# Shaping a minibinder against an EspA-like protein

A phenylalanine projects from a helix of the target, an EspA-like secreted protein from Desulfovibrionales, into a cluster of binder side chains. The binder is a 67-residue minibinder with two helices joined by a loop.

Target sequence: MSQVTGPQSLSQIMADIDLGPAGGIQMMFAKLQMAQSQICKNQANDYMKQIQDIQSEQKACADLIATARDLQNKGKNGEGVGIKSISGTTTAGKDCYPMPQKLVDFMDERNLSYPNSDKDYILGKDEWDYTLKSLTNYQEQIGSKTQTLMVYLQDFIGQHNSFLQGANTAISNANQVLTNIARGQ

Starting binder: DKELRLEHLRFIKEGLQYFIKANEYFIKLSEKGGATEADVELSKNAIKVLKKAIKIVDKKIEEVENE

Computed backbone of the complex, before any changes:
């Protein structure tokens, strides 16, 4: 039994064509044109999904950078908890602020570095500076990837449409020849 | 009549060749990154199918030429 999704749909269509001349050459071309259209749609959809995922990632990263800056400012304004000793441990005070779980999860899932030497997830100003640098470096990385993917998608669409137009022109010429045969010209 | 039928078949072959070029371009583009392995494999499979279709068309052209 042929697979229902993915690459096997093209193989299913070609199996009908492999019945040889019984299906006729025009039928073979029509089926391959339909399969090629589906391939192009699938490829374009996969590019769009990758771009959408990266755009969602950019938004999530930007929101967390804004949160981190706000929390650093709260620590600097004495609205936080704890103060960092020279050894990096947190003692009583109001200069630090804890990392929200959402930020910790985001950075851990992406292997982004942040200071947590006493494992309390409470960051002073300098530790927030480090965390912000990790986040902004990541933001730059995914921004560059987004630009590259957009160029690739635009290039793909342009070139694929050019080749598709050539195929459609050949089909149109073939159909005109067939019409001429039917009219005895 | 024979000449028009050959012209028809050659235009169909030309169309299949354009489909091959489109897939070859996508594979080449994937070398720059950004394409998934599934997308590349789909294009490779499409080329295999299109080359087989061209063999069918070539066989028909040969049959018509020998009529």

That phenylalanine is target F163. Target residues are always marked as such, and all others belong to the binder. Every structure and binding outcome here is computed rather than measured. Each design is made from the current lead and compared with it, beginning with the starting binder.

## Both helices and the connecting loop

In predicted binding, is G15A/D39S/L50Y an improvement or a regression over the starting binder?

Prediction: An improvement. On helix 2, S39 replaces a negative charge beside target D46 with a hydrogen bond to it. L50 only grazes target Q36, whereas Y50 hydrogen-bonds to it and lies against target M14 and L32. On helix 1, A15 settles onto target F29, which glycine hardly reaches. Less repulsion and fuller packing may both contribute. This design becomes the current lead.

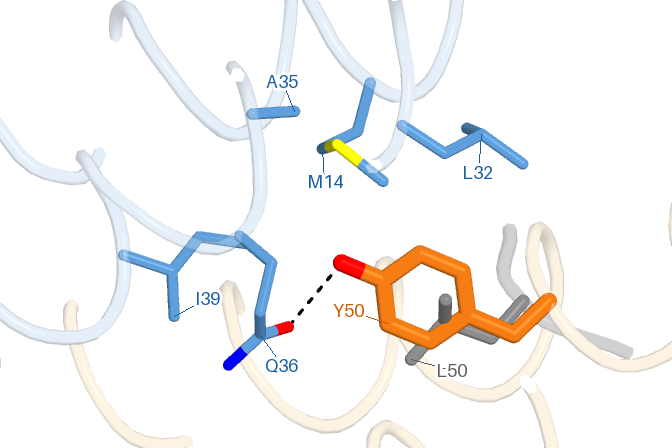
L50Y, with the old side chain in gray, the new in orange, and target M14, L32, A35, Q36 and I39 in blue. Each close-up shows one of several predicted models, with close polar atoms joined by dashes; a bond that most other predictions lack is treated as absent in the text.

Is K21I/G34R expected to be a help, a hindrance or neither for binding?

Prediction: Neither, really. On helix 1, I21 rests on target F163 just as lysine does. In the loop, R34 turns a marginal contact with target Q50 into a hydrogen bond, but through its backbone, which needs no arginine side chain. The lead stays.

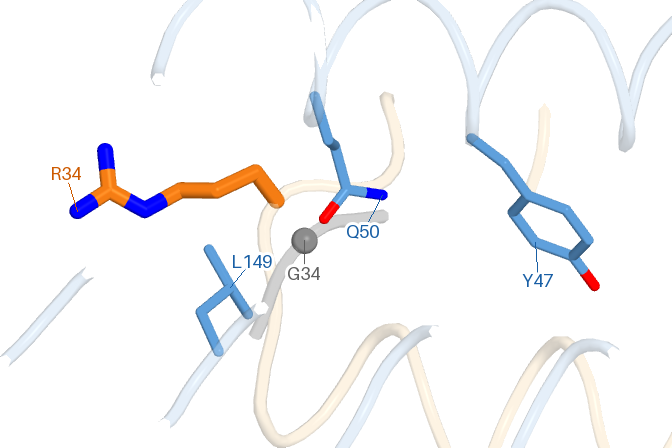
G34R with target Y47, Q50 and L149.

True or false: I12Y/A35V would outperform the current lead in modelled binding.

Prediction: True, it would outperform it. On helix 1, Y12 keeps isoleucine's contacts with target I25 and F29 and extends to target Q26 and A174. In the loop, V35 sits against target D46 and Y47, which alanine only brushes. Both larger side chains plausibly cover more surface, though neither can be credited alone. This design becomes the current lead.

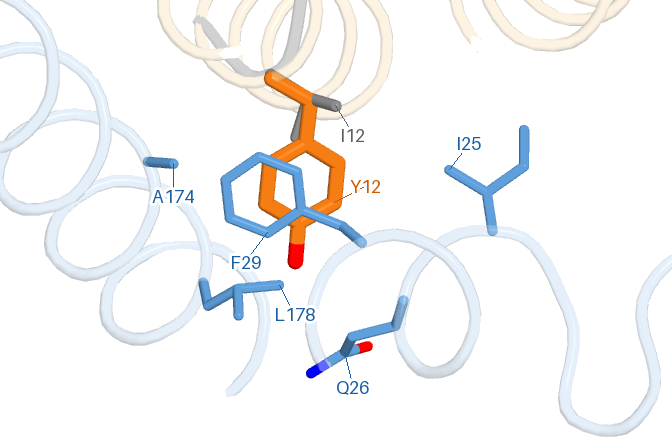
I12Y among target I25, Q26, F29, A174 and L178.

What consequence does K21R/E41Q/N45D have for predicted binding?

Prediction: Essentially none. R21 preserves lysine's contact with target F163, and position 41 on helix 2 has no lasting partner either way. Nearby, D45 hydrogen-bonds to target S11, where asparagine merely skims target L10. The new bond brings no evident net gain, and the lead stays.

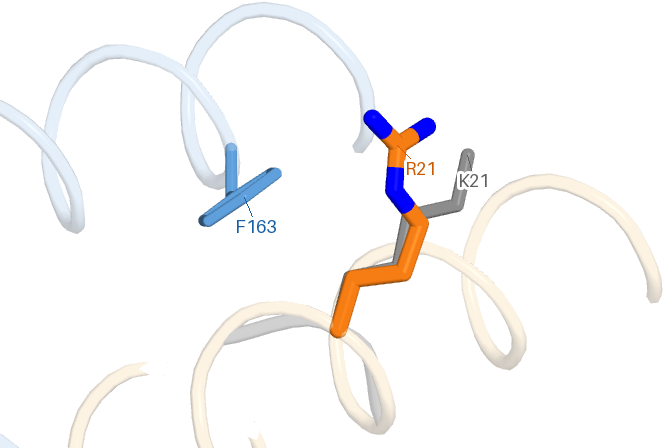
K21R beside target F163.

## The target's aromatic side chains and their neighbours

Would Y18S/A22V/V35H be expected to bind better or worse than the current lead?

Prediction: Far worse. On helix 1, Y18 covers target F163, G166 and A167, while serine scarcely reaches the first of these. V22 keeps alanine's contact with target F163. H35 trades valine's contact with target D46 for target Q43 and hydrogen-bonds to target Y47. Losing a broad ring over small target residues is a likely cost, although the other changes may share the blame. The design is dropped.

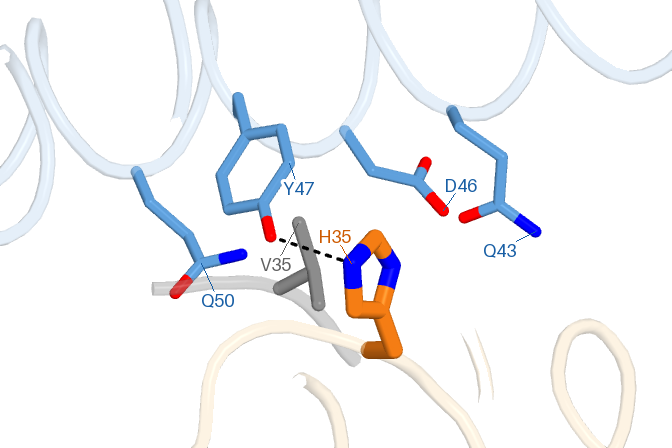
V35H with target Q43, D46, Y47 and Q50.

Is F26P/S30R/I56L an upgrade over the current lead for computed binding?

Prediction: No, it's a downgrade. On helix 1, P26 retains target Q43 and F156 but loses phenylalanine's contact with target Y47, and proline may also strain the helix. R30 gives up serine's faint touch on that tyrosine. On helix 2, L56 meets target L19 in place of target I17, I25 and M28. Either helix could account for the decline, and the lead stays.

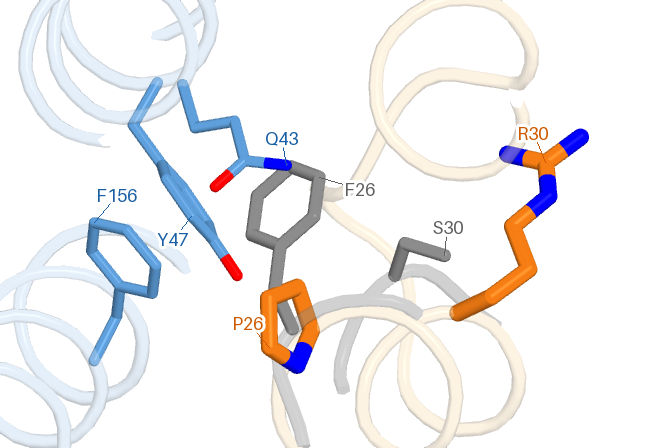
F26P/S30R near target Q43, Y47 and F156.

In modelled binding, is F11L/L16F/V35A an improvement or a regression?

Prediction: Neither; it performs on par with the current lead, which stays. On helix 1, L11 keeps target A170, N173 and A174 but lets go of target V177. F16 adds target M28 to leucine's partners, target F29 and L32. A35 largely withdraws from target D46 and Y47. Gains may offset losses, or each effect may be small.

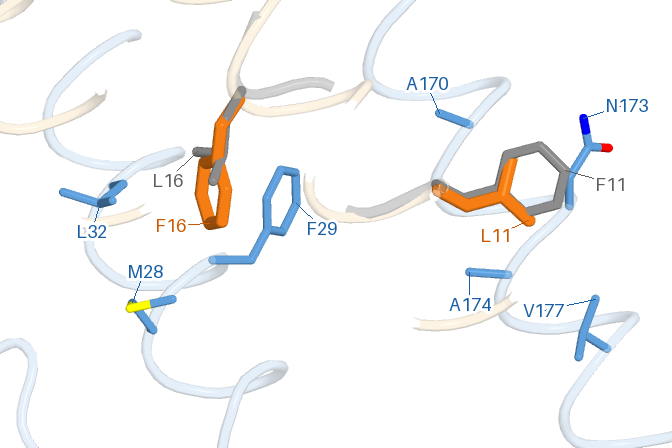
F11L/L16F with target M28, F29, L32, A170, N173, A174 and V177.

What is the computed verdict on F26S/L29Y/A53M: a help, a hindrance or neither?

Prediction: A large hindrance. S26 hydrogen-bonds to target Q43 and H160 but surrenders the ring's packing against target Y47 and F156. A turn further along, Y29 keeps target Y152 and F156 while losing target Y47 and D155. On helix 2, M53 reaches target L32 as well as target M28. Polar bonds seem a poor substitute for packing in this aromatic patch. The design is set aside.

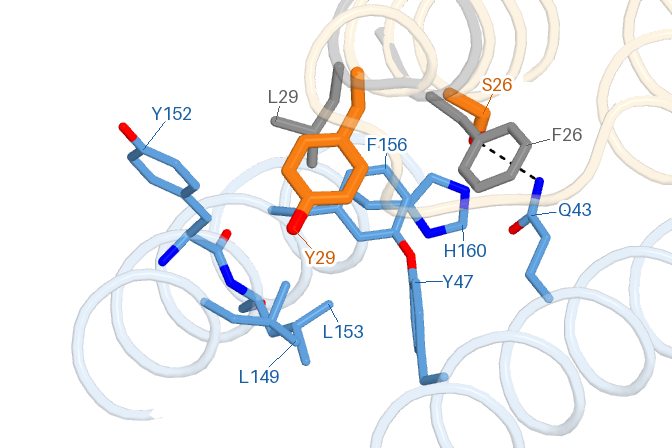
F26S/L29Y among target Q43, Y47, Y152, F156 and H160.

True or false: F11L/E14L would outperform the current lead in predicted binding.

Prediction: False, the two would tie. L11 again falls short of target V177, and L14, on helix 1, touches target A170 as glutamate does. This stretch appears to need neither the ring at 11 nor the charge at 14. The lead is unchanged.

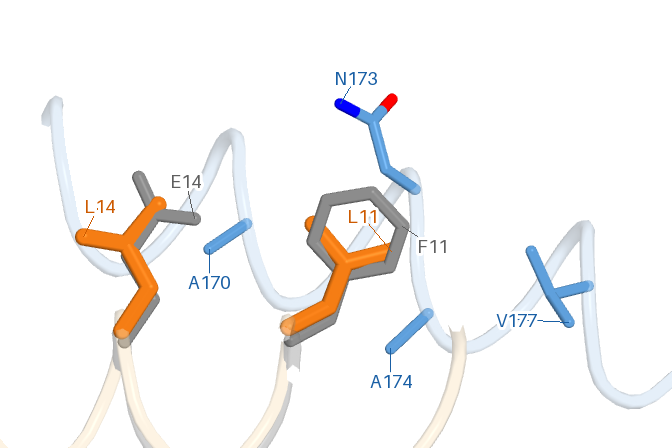
F11L/E14L beside target A170, N173, A174 and V177.

## Polar partners and the packing around them

What does A22M/G33K/K52Y do to modelled binding?

Prediction: Binding becomes weaker. On helix 2, Y52 still lies against target M14 and I17, but a hydrogen bond replaces lysine's salt bridge with target D18. M22 adds target L164 to its contact with target F163, and loop position 33 stays marginal. Elsewhere, Y25 loses its hydrogen bond to target D155. Either polar loss could matter, and the lead stays.

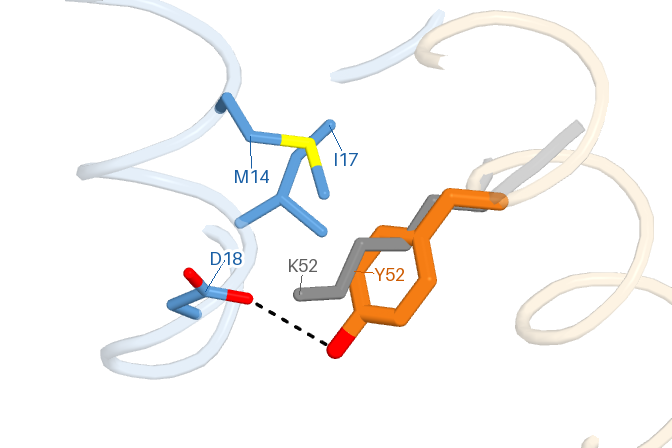
K52Y with target M14, I17 and D18.

Is F26L/L29S a predicted upgrade over the current lead?

Prediction: No, it's a downgrade. L26 holds target Q43 and F156 but misses target Y47. S29 keeps only target F156, where leucine also reaches target Y47, Y152 and D155. The smaller side chains probably leave these rings poorly covered. Neither change is kept.

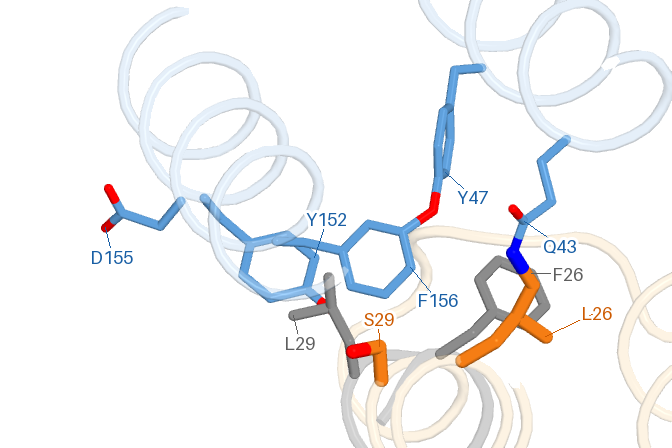
F26L/L29S among target Q43, Y47, Y152, D155 and F156.

In computed binding, is D1S/Y12I/Y50M an improvement or a regression?

Prediction: Neither; it is on par with the current lead, which stays. Position 1, at the binder's tip, hardly meets target Q185 in either form. I12 keeps target F29 but loses target I25, Q26 and A174. M50 still touches target Q36, without the hydrogen bond or the contact with target L32. These losses do not explain a tie, which suggests that neither tyrosine is essential.

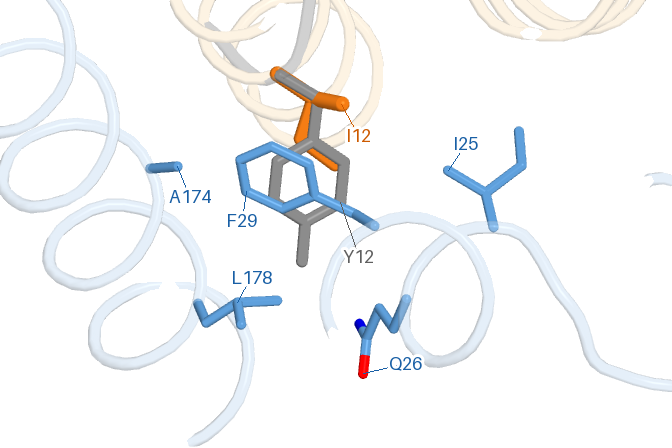
Y12I with target I25, Q26, F29, A174 and L178.

## Along the helical faces

Should F11T/V35M/L42S be expected to help binding, hinder it or do neither?

Prediction: Hinder it, by a wide margin. T11 keeps target A170 and A174 but loses target N173 and V177. M35 has the same partners as valine, target D46 and Y47. On helix 2, L42 nestles against target L10, I39 and N42, whereas serine makes only glancing contact. F26 also parts from target Y47. Shedding nonpolar bulk on both helices is a plausible cause. The design is dropped.

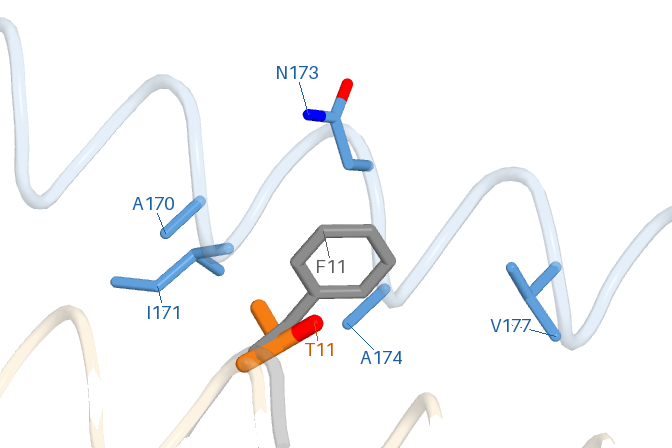
F11T beside target A170, I171, N173, A174 and V177.

True or false: A15V/F19Q/Y25I would beat the current lead in modelled binding.

Prediction: False, it would underperform. All three positions lie on helix 1. V15 meets target F29 as alanine does. Q19 retains target Q36 but loses the ring's contacts with target Q33 and A167. I25 keeps target F163, giving up target Q159 and the hydrogen bond to target D155, which its side chain cannot make. The missing rings probably cost useful reach, and the lead stays.

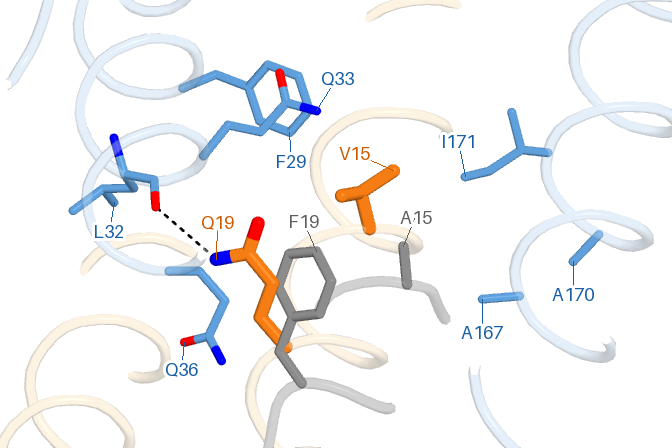
A15V/F19Q with target F29, L32, Q33, Q36 and A167.

What consequence does F11L/K21R have for computed binding?

Prediction: None to speak of. Leucine again keeps phenylalanine's partners apart from target V177, and arginine rests on target F163 as lysine does, presumably through its hydrocarbon stem. The current lead is retained.

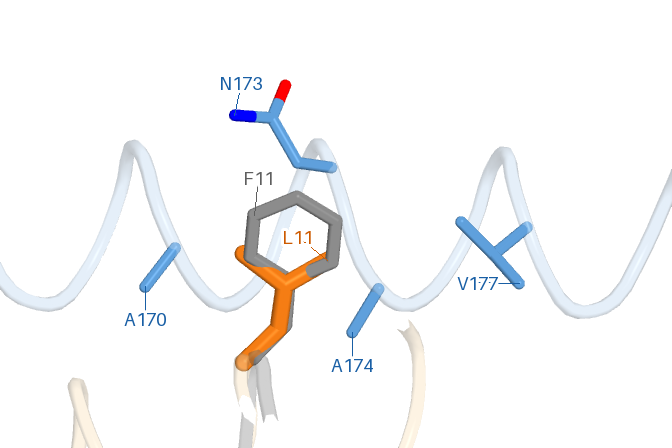
F11L with target A170, N173, A174 and V177.

Would E41Q/K60E be predicted to bind better or worse than the current lead?

Prediction: Neither; about the same. Position 41 still has no stable target contact. Late in helix 2, E60 leans on target I25 just as lysine does, and a nonpolar partner is presumably indifferent to the reversed charge. The lead stays.

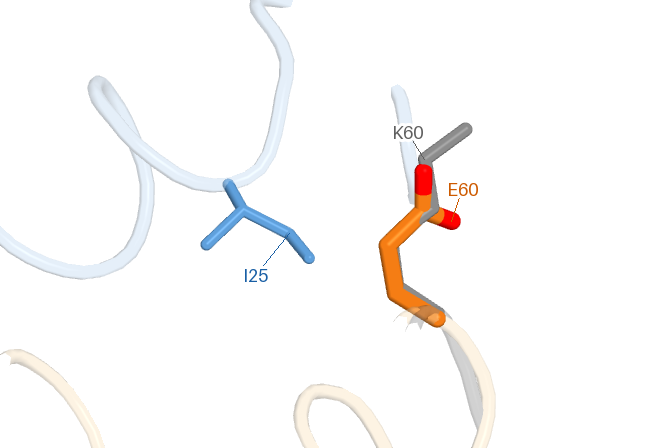
K60E beside target I25.

## The whole interface

The best design overall is the starting binder with I12Y/G15A/A35V/D39S/L50Y. It is predicted to bind far better than the start, and its interface is modelled with confidence.

Final binder: DKELRLEHLRFYKEALQYFIKANEYFIKLSEKGGVTEASVELSKNAIKVYKKAIKIVDKKIEEVENE

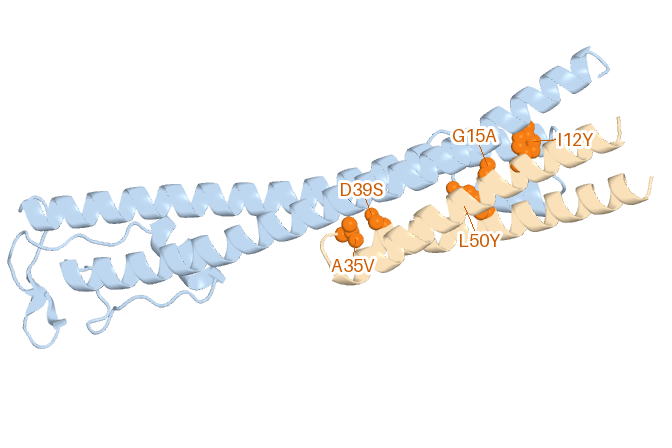
The final complex, with the target in pale blue, the binder in pale orange and the side chains that differ from the start as orange spheres.

## What this target wants from a binder

The predictions favor large aromatic or nonpolar side chains along helix 1: Y18 over target F163 and G166, F19 against target Q33 and A167, and F26 and L29 on target Y47 and F156. On helix 2, they favor nonpolar L42 against target L10 and I39. Because changes come in groups, each assignment is an inference.

The target's acidic residues appear best served by complementary partners: neutral S39 for target D46, positive K52 for target D18, and the hydroxyl of Y25 for target D155. Added bulk at 12, 15, 35 and 50 accompanies the predicted gains, although Y12, V35 and Y50 are each absent from a design that ties. Leucine serves at 11, and positions 14, 21, 41 and 60 tolerate the alternatives tried.

The predictions argue against a negative charge facing target D46, proline within helix 1, and small or polar replacements at 18, 19, 26, 29 and 42, even when a replacement offers new hydrogen bonds.